The target is a STAS domain-containing protein from Methylocystaceae, possibly a single domain of a longer chain. Every structure and binding verdict here comes from prediction, and none has been measured.

Target sequence: MDGSNICSGDALVLPEALDLREAAPLAARLLSCRGEQLRIDASNVKKIGVQCIQVIVSAYLTWERDGVTLSLVEPSREFREAFATVGLDISKFTEKEVTK

Starting design: DAEEEFERLKEMQLRKFRIMDKKLEKKIKKDDDEDEKEKEILIKLRIALRKFIKIYRKIKEEFKKNPKDPLEYQMKFVKYQKKLRKIIIEILN

Predicted structure:
């Protein structure tokens, strides 16, 4: 029962597979962190469906309206490809690096 | 803009549902000599899909008029998508 509500300064790590069954749990986990600055680690993702992509996008918009930062970090190749397939510019959602 | 991307994703998803509706229509019409049970299943699937399209549009319009919490609205879409999946499974069994 515990552990799913951790909204630490550490990144929220996504599981390898994010299909329709995972969309509601993902949305609930994100909602439990609302109001907190949040980094989403997508490095382990091997497969992500459209519903989970939309959950992530809707969360980004919610945090934006709250005035709190939500960003994707370390997106896997499969994650980047899934975003591209639906026509999303993933750079909008990743951490902005200051030009070195 | 993230709101524009969210709206675009919803339009894209709705378009995919409408394409599926057209594919079902063509399959029902073209195979009138084939398995009558298959045709009945396709008709039931199309009815369920068309009801879902109406609900999807309604939620989308509600969000446009009152866009307070995009994540909460996304959970409504997810809930209805899961209901559609359950109905499809029941029809196929």
């Amino acid at each position: 029962m515990d552990g799913s509500n951790i909204c630490s300064g550490d990144a929220l790590v996504l599981p390898e597979a994010l299909d329709l069954r995972e969309a509601a749990p993902l949305a609930a986990r994100l909602l439990s962190c609302r109001g907190e600055q949040l980094r989403i680690d997508a490095s382990n993702v091997k497969k992500i469906g459209v519903q989970c992509i939309q959950v992530i996008v809707s969360a980004y918009l919610t945090w934006e309206r709250d005035g709190v930062t939500l960003s994707l970090v370390e997106p896997s190749r499969e994650f980047r490809e899934a975003f591209a397939t639906v026509g999303l510019d993933i750079s909008k959602f990743t951490e902005k690096e200051v030009t070195k | 803009d993230a709101e524009e991307e969210f709206e675009r994703l919803k339009e894209m998803q709705l378009r995919k549902f409408r394409i599926m509706d057209k594919k079902l229509e063509k399959k029902i019409k073209k195979d009138d000599d084939e398995d009558e049970k298959e045709k009945e299943i396709l008709i039931k699937l199309r009815i369920a899909l068309r009801k879902f399209i109406k609900i999807y549009r309604k939620i989308k319009e509600e969000f446009k008029k009152n866009p307070k919490d995009p994540l909460e609205y996304q959970m409504k879409f997810v809930k209805y998508q899961k209901k559609l999946r359950k109905i499809i499974i029941e029809i196929l069994n």

This 93-residue minibinder rests mainly on two of its helices. Helix 1 lies along the target's Gln54, Val57, Leu61 and Val86, while helix 3 runs from Thr62 past Leu31 and Ala27 to Leu20. Each variant is made from the running best and compared with it. Changed residues belong to the binder, and the partners they touch belong to the target.

Q: What do F6L, Q13S, L71M and R85F do together? Phe6 packs on Val57, Ser58 and Leu61, and Gln13 hydrogen-bonds to Gln54. Leu71 sits among Ala27, Leu30, Leu31 and Ala59, while Arg85 grazes Leu20 and Arg21.

A: The set is predicted to be beneficial and becomes the running best. Leu6 adds contact with Gln54, Ser13 keeps the hydrogen bond, and Phe85 settles on Leu20. Flexible Met71 trades Leu30 for packing on Ser58 and Thr62. Better nonpolar fit is a plausible reason, though no single change can be credited.

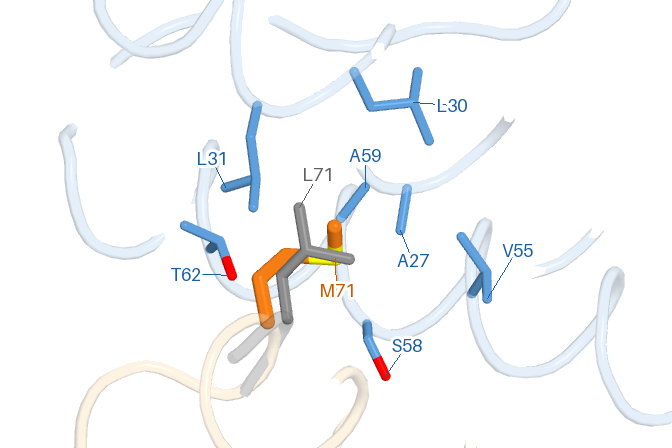
L71M near target Ala27, Leu31, Ala59 and Thr62, with the old side chain gray, the new one orange and target residues blue. These views use one predicted model apiece and draw its polar contacts as dashes; the text counts only contacts that most of the models share.

Q: How about R8K with V78A? Arg8 hydrogen-bonds to the backbone of Val86 and Gly87, and Val78 packs on Ala23 and Ala24.

A: This pair is predicted to be strongly deleterious. Ala78 still touches both alanines, but Lys8 finds no lasting partner. Lysine probably cannot reproduce the reach and hydrogen-bond geometry of arginine's guanidinium group.

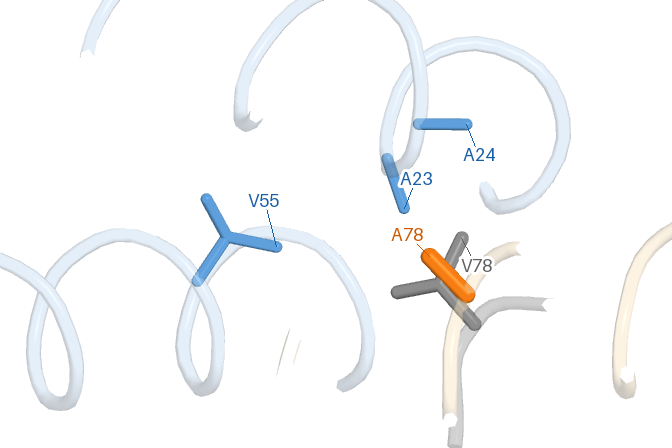
V78A beside target Ala23, Ala24 and Val55.

Q: Leu6 touches Gln54, Val57, Ser58 and Leu61. Pro70, at the start of helix 3, touches Ser58, Leu61, Thr62 and Arg65. What follows from L6I and P70R?

A: The prediction is deleterious. Ile6 loses Leu61, Arg70 loses Thr62 and Arg65, and the binder's Glu3 gives up its salt bridge to Arg65. A long, positive side chain may sit poorly so near the target's arginine.

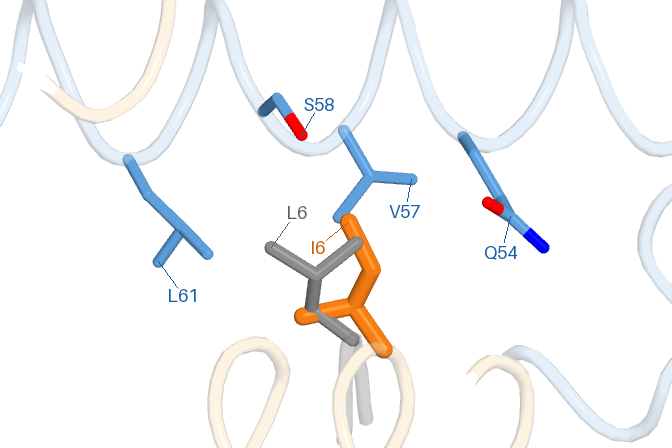
L6I with target Gln54, Val57, Ser58 and Leu61.

Q: What happens with A2F and Y56S? Ala2 rests on Tyr60 and Leu61, and Tyr56, in helix 2, only brushes Gln54.

A: A strongly deleterious effect is predicted. Phe2 additionally reaches Lys92 and Phe93, but Ser56 makes no stable contact and the binder's Arg8 leaves Gly87. The new ring may shift helix 1, or the lost tyrosine may have supported the binder's fold.

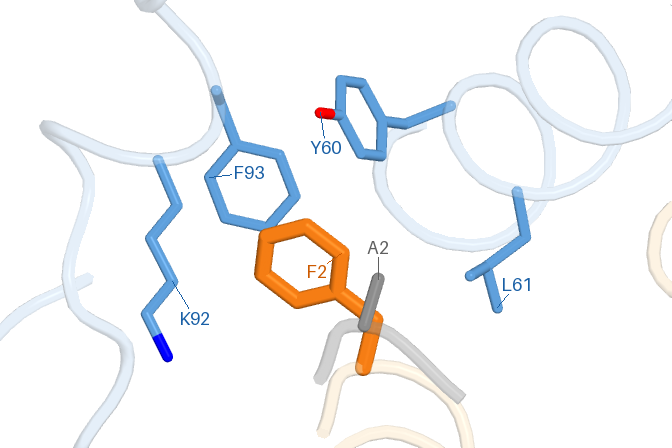
A2F among target Tyr60, Leu61, Lys92 and Phe93.

Q: Met12 lies on Val86, and Pro70 spans Ser58 to Arg65. How do M12K and P70Q fare?

A: They are predicted to be strongly deleterious. Lys12 loses Val86, and Gln70 retains only Ser58 and Leu61. A charge is a poor match for valine, and proline's compact ring may help set the start of helix 3.

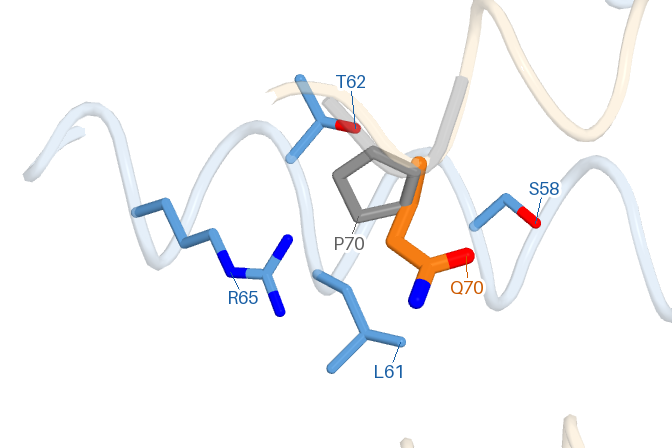
P70Q near target Ser58, Leu61, Thr62 and Arg65.

Q: What about A2L and K10F, where Ala2 touches Tyr60 and Leu61 and Lys10 hydrogen-bonds to Gln54?

A: Predicted to be beneficial, both changes enter the running best. Leu2 extends to Phe93, and Phe10 packs on Gln54. Nearby, the binder's Leu9 gains Ile53 and its Lys16 gains Val50. Helix 1 seems to bury more nonpolar surface, although either change could be responsible.

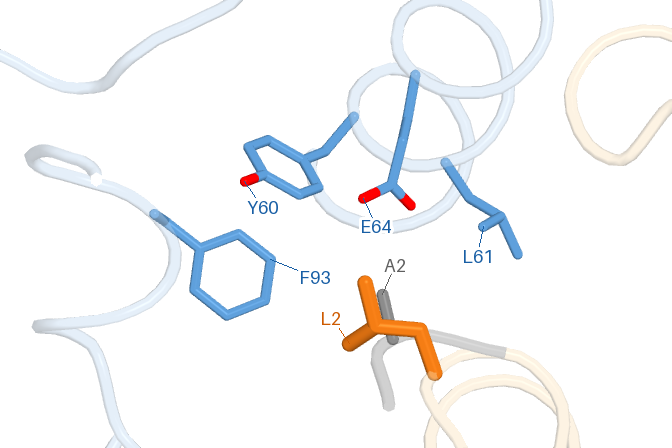
A2L with target Tyr60, Leu61, Glu64 and Phe93.

Q: Neither Lys26 in helix 1 nor Leu92 in helix 3 steadily touches the target. Do K26N and L92K matter?

A: Together they are predicted to be deleterious. The new residues also stay clear of the target, yet the binder's Leu6 loses Gln54 and its Leu9 loses Ile53. Direct contacts cannot explain this, though asparagine's low helix propensity might contribute.

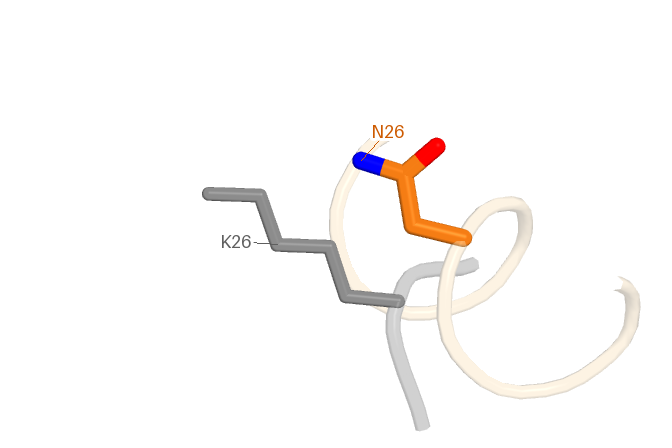
K26N, with no target residue near enough to draw.

Q: Phe17 now packs on Leu20, and Val78 on Ala23, Ala24 and Ala27. What is the effect of F17L with V78A?

A: The pair comes out deleterious in prediction. Leu17 lets go of Leu20, and Ala78 keeps only Ala24. Both smaller side chains probably fall short, since a surface of alanines offers little bulk to close the gap.

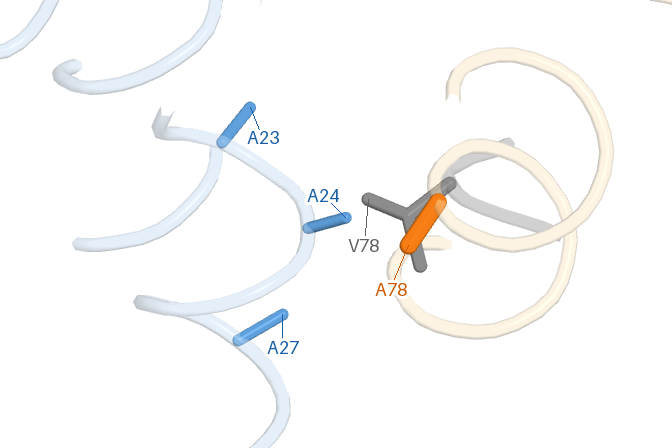
V78A facing target Ala23, Ala24 and Ala27.

Q: What of S13F, Y56V, D69Y and M71S? Ser13 and Tyr56 now both hydrogen-bond to Gln54, Asp69 forms a salt bridge with Arg34, and Met71 lies among Ala27, Leu31, Ser58, Ala59 and Thr62.

A: The combination is predicted to be strongly deleterious. Phe13 packs on Val50, Gln51 and Gln54, and Tyr69 on Thr62 and Arg65, while Val56 loses contact. Ser71 hydrogen-bonds to Ser58, Ala59 and Thr62 but abandons Ala27 and Leu31. These gains apparently cannot repay the lost nonpolar packing, salt bridge and bonds to Gln54.

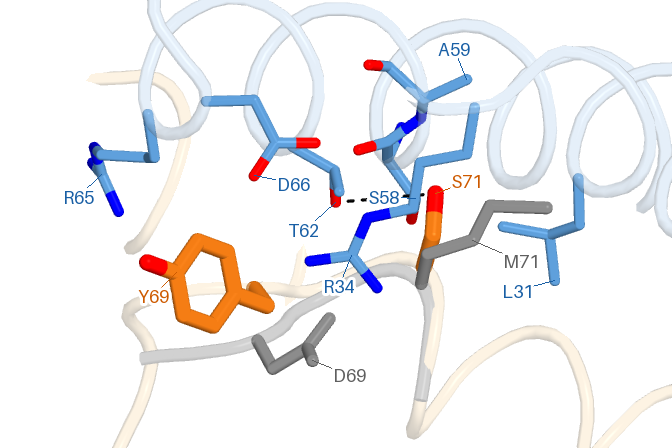
M71S and D69Y near target Leu31, Arg34, Thr62 and Arg65.

Q: Glu3 pairs with Arg65, Arg8 bonds to the Val86 backbone, and Phe17 and Gln81 touch Leu20, the glutamine also bonding to its backbone. What do E3R, R8S, F17H and Q81I bring?

A: The predicted effect is strongly deleterious. No reliable bound arrangement emerges, so new contacts cannot be assigned. Arg3 might repel Arg65, and the side chain of Ile81 cannot form hydrogen bonds.

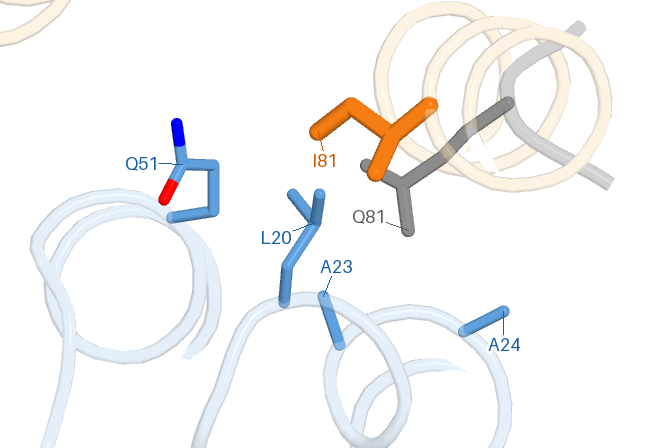
Q81I near target Leu20, Ala23, Ala24 and Gln51.

Q: How do E5K, M12Q, F17Y and K68S compare? Glu5 packs on Leu88, Met12 on Val86 and Phe17 on Leu20, while the backbone of Lys68 bonds to Arg65.

A: They are predicted to be strongly deleterious. Lys5 keeps Leu88 and adds a bond to the Gly87 backbone, but Gln12 and Tyr17 lose their partners and Ser68 only skims Arg65. Added polarity at 12 and 17 likely suits their nonpolar partners poorly.

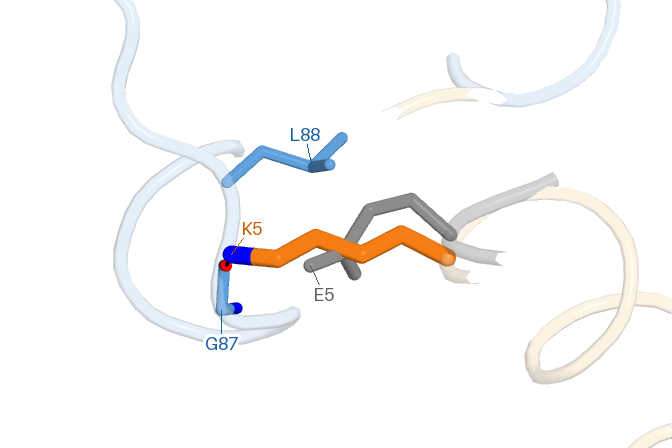
E5K beside target Gly87 and Leu88.

Q: And E3Q, M12L, K68R and P70V? Glu3 and Lys68 engage Arg65, Met12 touches Val86, and Pro70 now rests on Ser58 and Leu61.

A: Strongly deleterious is the prediction for this set. Gln3 reduces the salt bridge to a hydrogen bond, Arg68 hardly reaches Arg65, and Val70 keeps proline's partners. Leu12 loses Val86 despite being nonpolar, suggesting that methionine's length and flexibility matter too.

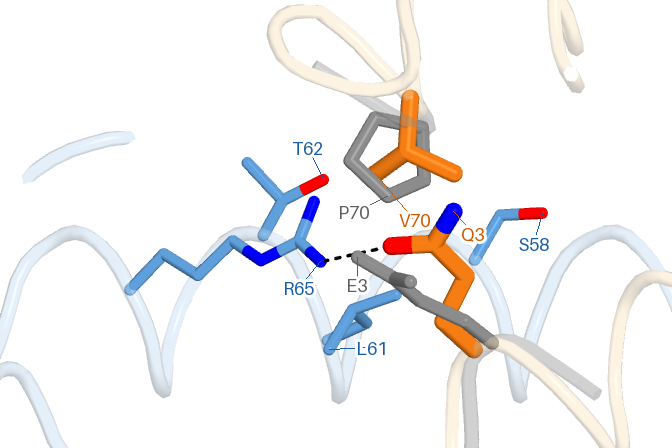
P70V and E3Q near target Ser58, Leu61, Thr62 and Arg65.

Q: Leu9 nestles among Ile53, Gln54, Val57 and Val86, whereas Ile47 in helix 2 has no regular target partner. What results from L9V and I47P?

A: The variant is predicted to be deleterious. Val9 touches only Gln54 and Leu88, and Pro47 stays off the target. Valine is probably too short for this hydrophobic patch, and proline may also disturb helix 2.

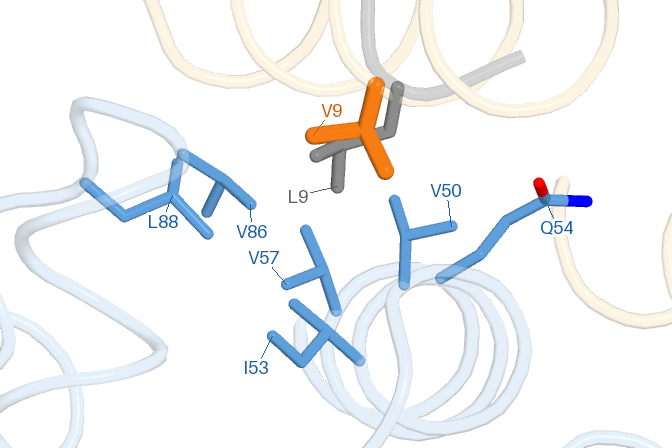
L9V with target Ile53, Gln54, Val57, Val86 and Leu88.

Q: What do F10L, Y56R, D69R and M75L do? Phe10 and Tyr56 meet Gln54, Asp69 pairs with Arg34, and Met75 covers Ala27 and Leu31.

A: Prediction marks them as strongly deleterious. The binder has no dependable placement, leaving the cause uncertain. Putting a positive charge opposite Arg34 is one suspect.

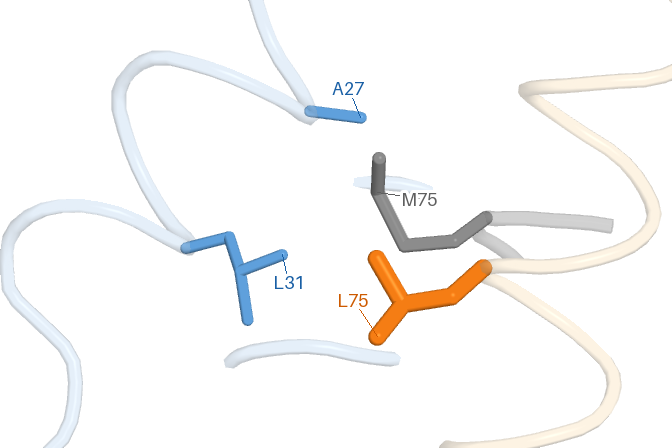
M75L near target Ala27 and Leu31, with the variant superimposed on the earlier design's pose.

Q: Glu3 and Lys68 engage Arg65, Arg8 bonds to Val86, and Phe85 packs on Leu20 and Arg21. How do E3W, R8H, K68E and F85D fare?

A: These changes are predicted to be strongly deleterious. Trp3 swaps the salt bridge for packing on Leu61, His8 loses contact, and Asp85 scarcely touches Leu20 or Arg21. Glu68 keeps its backbone bond. Weaker anchoring at both ends of the interface is a likely cause.

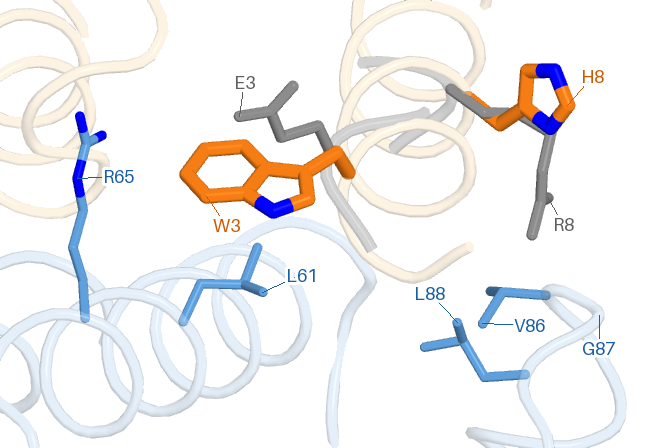
E3W and R8H near target Leu61, Arg65, Val86 and Gly87.

Q: What happens with L6F, R8K, S13T and P67A? Leu6 packs on Gln54, Val57 and Ser58, Arg8 bonds to Val86, Ser13 bonds to Gln54, and the Pro67 backbone bonds to Arg65.

A: The result is predicted to be strongly deleterious. No trustworthy complex forms in the model. Losing Arg8 fits the earlier pattern, but its share cannot be separated from the others.

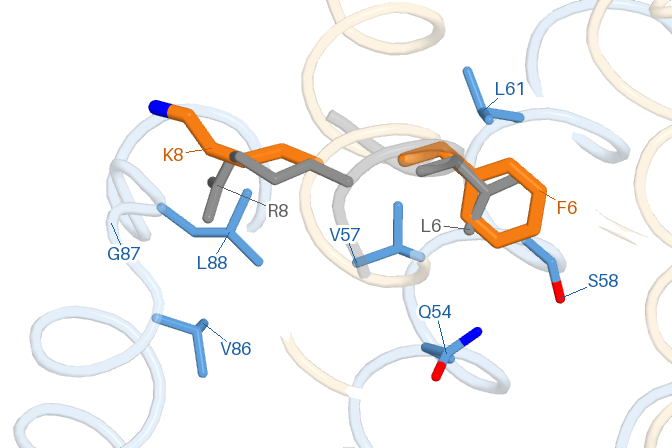
L6F and R8K near target Gln54, Val57, Ser58, Val86 and Gly87.

The best design overall carries A2L, F6L, K10F, Q13S, L71M and R85F. Its predicted binding is far better than that of the starting design, and its interface is modelled with confidence.

Final design: DLEEELERLFEMSLRKFRIMDKKLEKKIKKDDDEDEKEKEILIKLRIALRKFIKIYRKIKEEFKKNPKDPMEYQMKFVKYQKKLFKIIIEILN

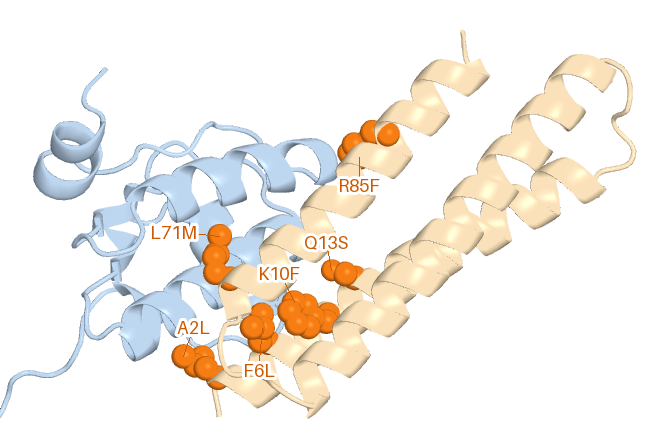
The final complex, with the target pale blue, the binder pale orange and side chains that differ from the start as orange spheres.

Because changes always came in groups, preferences at single positions remain inferences. Along helix 1, the predictions favor leucines at 2, 6 and 9 against the target surface that includes Ile53, Val57 and Tyr60, with Met12 on Val86. They also favor nonpolar cover for the target's Leu20 to Leu31 stretch from Phe17, Met71, Met75, Val78 and Phe85, with compact Pro70 against Leu61.

The favored polar anchors are acidic Glu3 and Asp69 opposite the target's Arg65 and Arg34, and Arg8 reaching the Val86 backbone. The target's Gln54 takes hydrogen bonds from Ser13, Tyr56 and Gln74, and packing from Phe10. The predictions argue against positive charges facing the target's arginines, shorter or more polar side chains on its nonpolar patches, and replacing Arg8, Met12 or Tyr56, even with close relatives.